The binder covers one face of a β-sheet, plus the adjoining loops, on ribosome hibernation promoting factor from Bdellovibrionota. It is a helical minibinder of 78 residues.

Target sequence: MTLNISFKHLDPTDAIKNYTSEKSEKLRKYFNGKTAISWNFTVEKANHIAHCHLIGNNMNYFGEATTTDLYASIDLAIDKIETQLRKHKEKIKNHHKQAKETNEEESS

Starting binder: GEEAKQEILRIYERMMEINNIEMEKGPAFERSNSPEGRAFMRQWLQNFLRMSALLYGQSREEYEEIQEGIEEIMERNQ

Computed backbone of the complex, before any changes:
């Protein structure tokens, strides 16, 4: 798994890099192929923004959170990505309800 | 905006194409750490990082539109 961390308007620290790496590593268990994670951290006044883009098994997952604490923003962004991972798992589980091509259904 | 959305989707399609070419070479190739395998990974990562950079500048509404476009590309390739 490849991890990229970018900082804008705040100084990088080993503590933030290590925390981000540790949290990112627990996402690797959902994938068994190419996996890459890109984080962008920035500060606007008191707002600490964490943006995460994850790709695994050719699927993209996005998490973004803004709080007054960067570590909290990282946790929330991870939670949003895990929600997407769980939704994808549910979609696969429901695949057995696949509609047949002979039925006309309105699609958006 | 719309130009960024289209570029994001084009990059994603390119990443899928790189992956498909690599997969046609077989699973052993992906695990081999050969010079050719590293070149494919490098191209894939470069595209990923560019996609990520463009996504960083998008609004929440634009993320949703991009997510829909990605899902359509995945369905066409599945």
């Amino acid at each position: 798994m490849t991890l990229n961390i970018s900082f804008k308007h705040l100084d990088p620290t080993d503590a933030i890099k290590n925390y981000t790496s540790e949290k990112s590593e627990k996402l690797r268990k959902y994938f068994n192929g190419k996996t890459a994670i890109s984080w962008n951290f920035t500060v606007e006044k008191a707002n600490h923004i964490a943006h995460c883009h994850l790709i695994g098994n050719n699927m993209n997952y996005f998490g973004e959170a803004t709080t007054t604490d960067l570590y909290a923003s990282i946790d929330l962004a991870i939670d949003k990505i895990e929600t997407q991972l769980r939704k994808h798992k549910e979609k696969i589980k429901n695949h057995h309800k696949q509609a047949k091509e002979t039925n006309e259904e309105e699609s958006s | 905006g719309e130009e960024a959305k289209q570029e994001i989707l084009r990059i994603y399609e390119r990443m899928m194409e790189i992956n498909n070419i690599e997969m046609e070479k077989g699973p052993a190739f992906e695990r081999s750490n050969s010079p050719e395998g590293r070149a494919f990974m490098r191209q894939w990562l470069q595209n990923f990082l560019r996609m990520s950079a463009l996504l960083y500048g998008q609004s929440r509404e634009e993320y949703e539109e991009i997510q829909e476009g990605i899902e359509e590309i995945m369905e066409r390739n599945q």

All structures and binding outcomes here are computer predictions, with nothing measured. Each design mutates the reference, meaning the best binder so far, and is compared with it. Mutated positions are always the binder's.

## Design 1: positions 19 and 63

The mutations are N to T at position 19 and Y to V at position 63. N19 hydrogen-bonds to target K34 and N58, and Y63 to target H51 and E64. Predicted binding is much weaker. T19 keeps only target N58, while V63 rests against target F62. The lost hydrogen bonds probably matter, though neither mutation can be singled out.

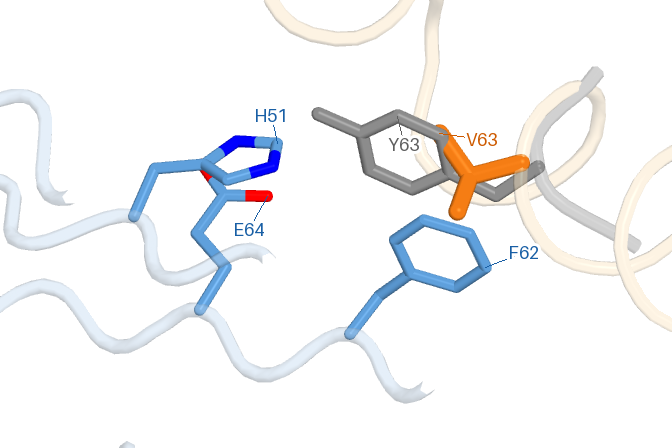
Y to V at position 63 near target H51, F62 and E64, with the old side chain gray, the new one orange and target residues blue. In every panel, a dashed line is a polar contact in that particular model; some don't hold up in repeat predictions, and the text doesn't count them.

## Design 2: positions 15 and 48

M to Y at position 15 accompanies F to W at position 48. M15 grazes target I55, while F48, on helix 3, lies across target A36, I37, S38, H53 and I55. The result is far weaker predicted binding, with no reliable placement of the binder. The larger rings may not fit.

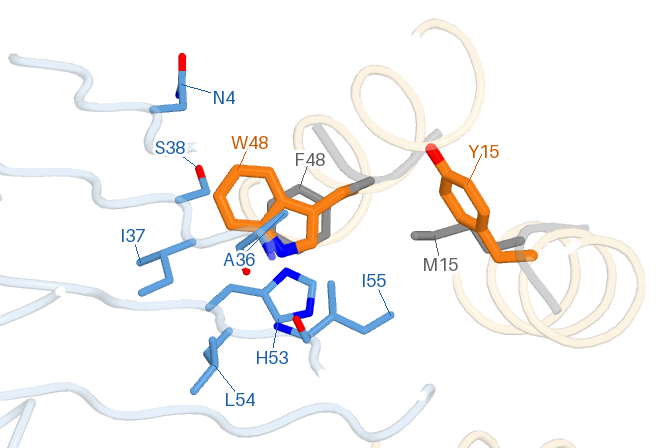
F to W at position 48 and M to Y at position 15, overlaid on the reference pose near target A36, H53 and I55.

## Design 3: position 48

F to V at position 48 alters only the ring covering that patch. Predicted binding weakens sharply, and no convincing complex forms. Short, branched valine probably cannot span the two strands, and it suits helices poorly.

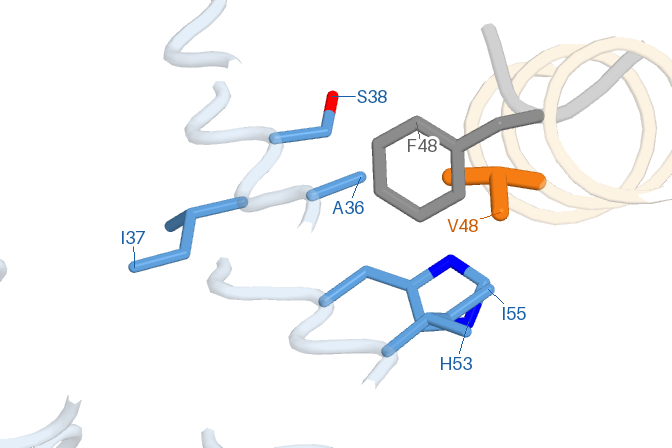
F to V at position 48, with target A36, S38, H53 and I55.

## Design 4: positions 41 and 56

This design pairs M to D at position 41 with Y to F at position 56. M41 touches target K34, and Y56 touches target N40 and H51. Predicted binding is much stronger, making this the reference. D41 forms a salt bridge with target K34, and F56 adds target S38, W39, C52, H53 and F62. Charge pairing, closer seating of a ring without its hydroxyl, or both could be responsible.

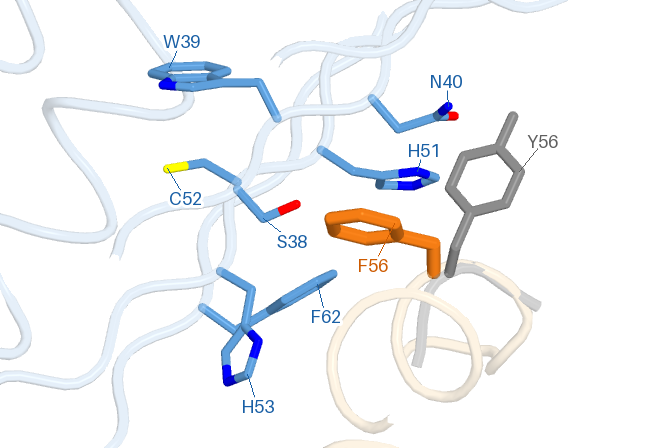
Y to F at position 56, with target S38, W39, N40, H51, H53 and F62.

## Design 5: positions 44, 48 and 52

Helix 3 takes W to Q at position 44, F to T at position 48 and S to L at position 52. W44 covers target K34, A36 and I55 beside binder F48's patch, and S52 hydrogen-bonds to target H53. Binding is predicted to be far weaker, and the pose is uncertain. Removing two aromatic rings likely strips away much of the buried surface.

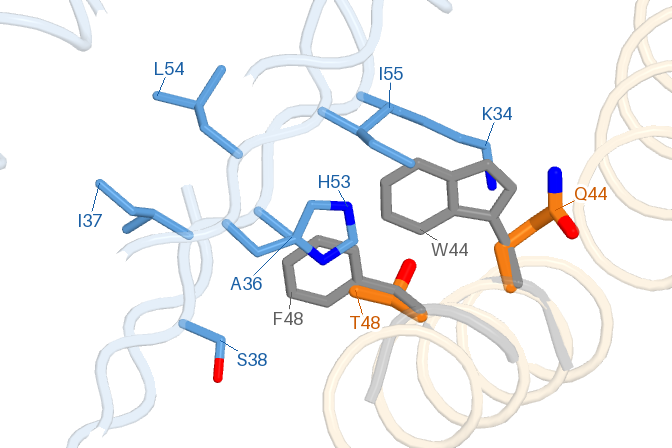
F to T at position 48 and W to Q at position 44, overlaid on the reference pose near target K34, A36 and I55.

## Design 6: positions 48 and 56

F to H at position 48 and F to N at position 56 replace two rings that both touch target S38 and H53. Much weaker predicted binding follows. H48 hydrogen-bonds to target S38 but loses I37, L54 and I55, and N56 reaches only target N40. One polar bond seems poor compensation for broad nonpolar contact.

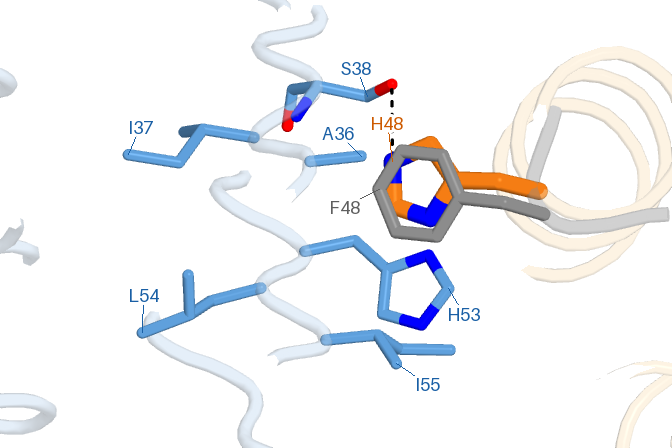
F to H at position 48, with target A36, S38, H53 and I55.

## Design 7: position 51

M to D at position 51 changes a side chain lying against target H53 and I55. Predicted binding is far weaker, with no dependable pose to inspect. Burying a charge beside isoleucine is a plausible cost.

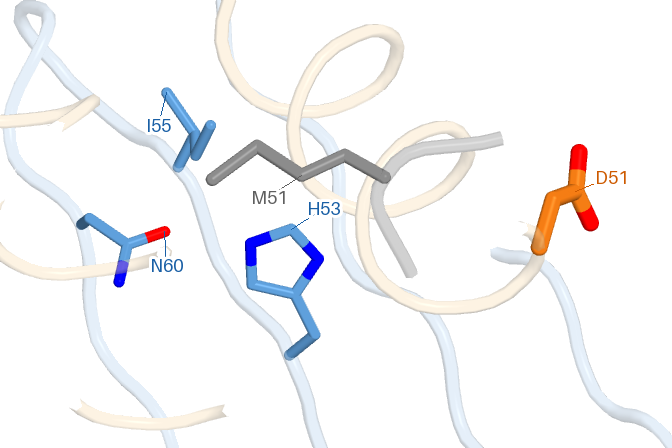
M to D at position 51, overlaid on the reference pose near target H53, I55 and N60.

## Design 8: position 63

Next is Y to R at position 63, on helix 4, where the tyrosine now touches only target F62. Predicted binding strengthens, and this becomes the reference. R63 keeps that contact and adds a salt bridge to target E64, suggesting that a long stem with a positive tip suits both neighbours.

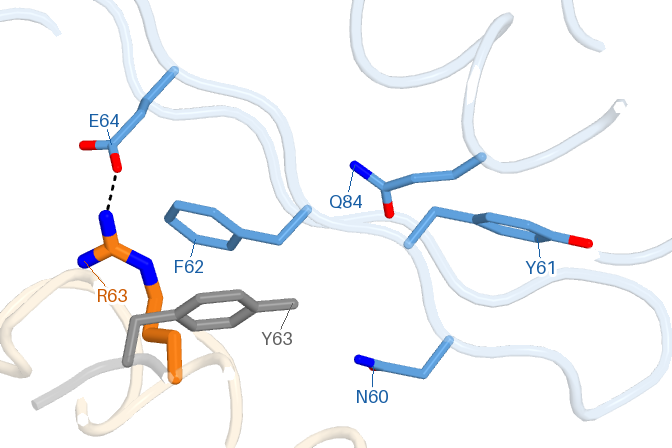
Y to R at position 63, with target F62 and E64.

## Design 9: positions 37, 43 and 74

The mutations are G to K at position 37, Q to E at position 43 and M to Q at position 74. Only M74 has a steady partner, target M59. With stronger predicted binding, all three enter the reference. Q74 still touches target M59, E43 has no lasting contact, and K37 sits near the like charge of target K34. These contacts don't explain the gain, though replacing glycine might steady helix 3.

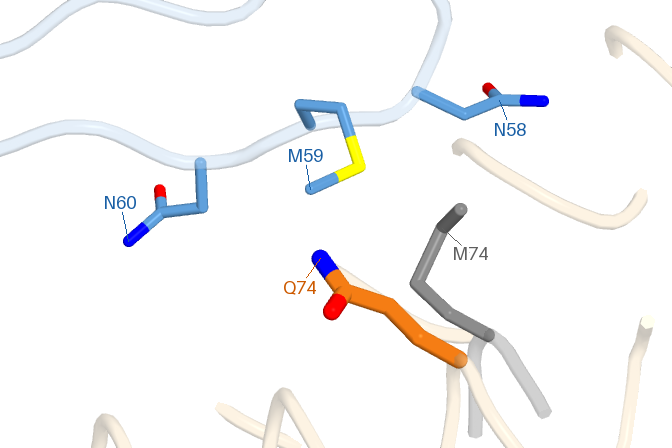
M to Q at position 74, with target N58, M59 and N60.

## Design 10: positions 52 and 56

S to L at position 52 joins F to Q at position 56. S52 hydrogen-bonds to target H53, and F56 spreads over the sheet around target N40 and H51. Predicted binding is much weaker, and the binder's placement is unresolved. Leucine may crowd target H53, or glutamine may leave the ring's patch poorly covered.

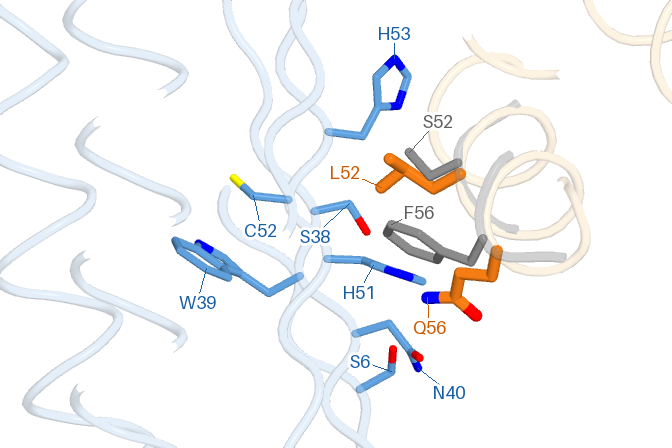
F to Q at position 56 and S to L at position 52, overlaid on the reference pose near target N40, H51 and H53.

## Design 11: position 70

I to Q at position 70 replaces a helix 4 residue resting on target N60. This alone makes predicted binding far weaker. Q70 hydrogen-bonds to N60, but binder Y12, N19 and F48 lose packing against target I55, N58 and L54, respectively. The polar contact may shift the whole binder.

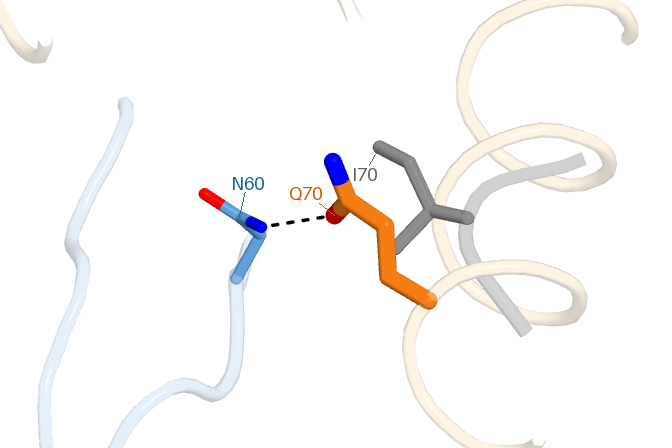
I to Q at position 70, with target N60.

## Design 12: positions 48 and 60

F to A at position 48 comes with R to F at position 60. F48 spans the strands carrying target A36 and I55, and R60 forms a salt bridge with target E64. Predicted binding is weaker. A48 only brushes target A36 and I55, and F60 finds no steady partner, so either loss could contribute. The contacts don't explain why the drop is milder than with valine at 48.

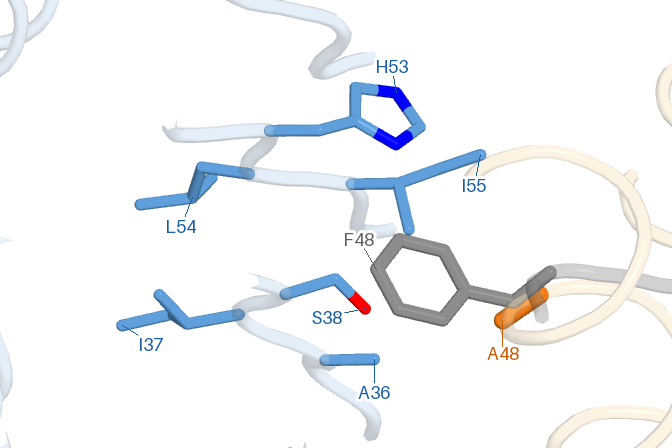
F to A at position 48, with target A36, S38, H53 and I55.

## Design 13: position 12

Y to E at position 12 changes a helix 1 residue that leans on target I55 and hydrogen-bonds to the backbone of target N58. The prediction is weaker binding. E12 bonds to target N60 instead, and binder D41 loses its salt bridge. The tyrosine probably helps position the binder against the loops.

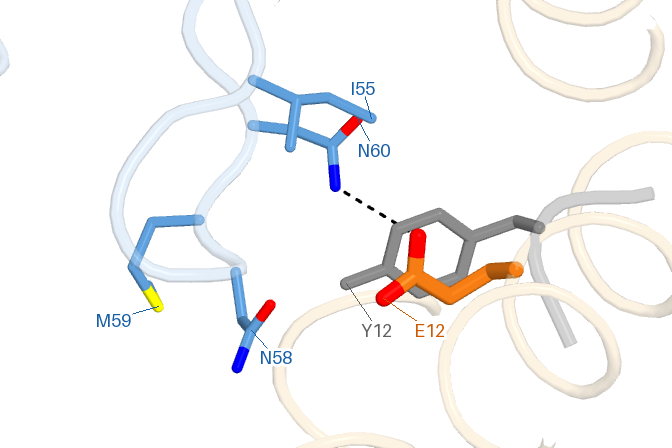
Y to E at position 12, with target I55, N58 and N60.

## Design 14: positions 48 and 74

Here F to L at position 48 is combined with Q to F at position 74. F48 occupies its patch around target A36 and I55, and Q74 touches target M59. Predicted binding comes out weaker. L48 retains only target A36 and S38, while F74 adds target N58. Extra contact at the edge apparently fails to offset the loss at the centre.

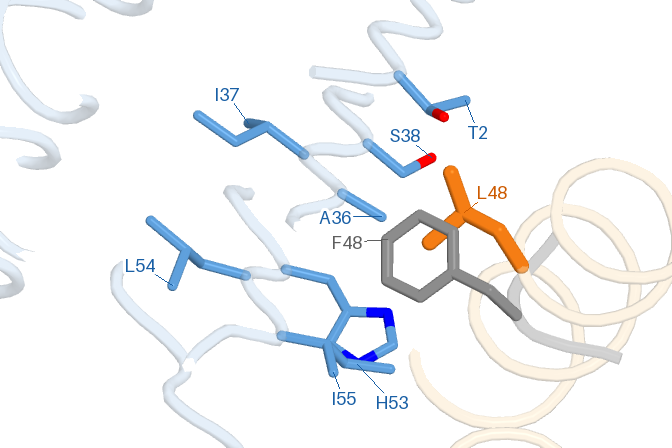
F to L at position 48, with target A36, S38, H53 and I55.

## Design 15: position 70

I to H at position 70 swaps out the isoleucine lying on target N60. Binding is predicted to be much weaker. Like glutamine, histidine hydrogen-bonds to N60 while the same distant packing disappears, which suggests that a nonpolar residue here seats the binder better.

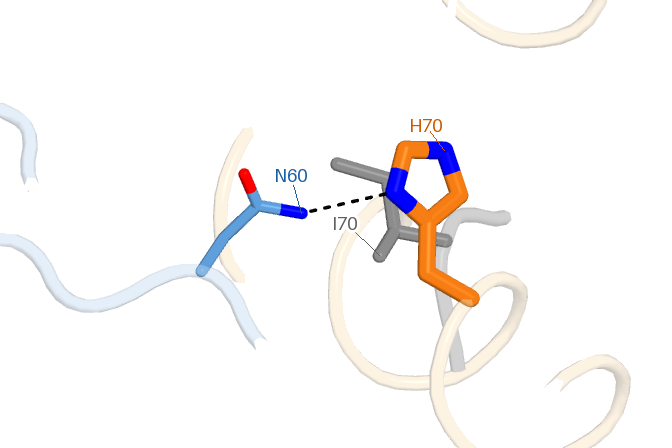
I to H at position 70, with target N60.

## Design 16: position 45

L to E at position 45 alters a contact with target T2. Predicted binding is essentially unchanged, and the reference stays. E45 still touches T2 and adds a hydrogen bond to it. This site is probably exposed enough to tolerate a charge.

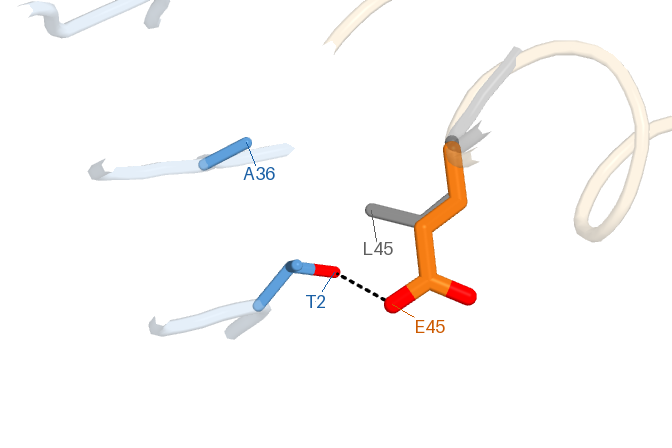
L to E at position 45, with target T2 and A36.

## What the predictions favor

Design 9 is the best overall, with much stronger predicted binding than the start. It carries K37, D41, E43, F56, R63 and Q74.

Final binder: GEEAKQEILRIYERMMEINNIEMEKGPAFERSNSPEKRAFDREWLQNFLRMSALLFGQSREEREEIQEGIEEIQERNQ

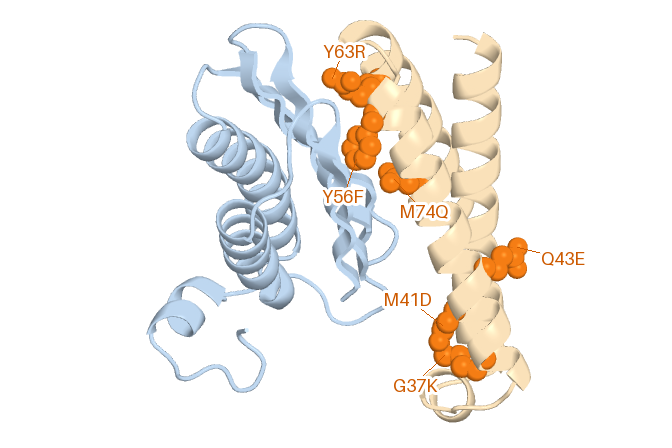
The final complex, with the target pale blue, the binder pale orange and side chains that differ from the start as orange spheres.

The predictions favor a largely nonpolar helix 3 face against the sheet: phenylalanine at binder positions 48 and 56, with W44, M51 and a small S52 that hydrogen-bonds to target H53. Single mutations support F48 and M51, whereas positions 44, 52 and 56 change only in combination. On the flanking helices, aromatic Y12 and nonpolar I70 appear to keep the binder seated.

Complementary charge is favored at the rim, with binder E22 and D41 near target K34, and arginine near target E64. In the final model, binder R60 makes that salt bridge while R63 rests on target F62.

The changes to avoid are resizing F48, placing an acid at 12 or 51, and trading nonpolar contact at 48, 56 or 70 for a polar side chain, even one that gains a hydrogen bond.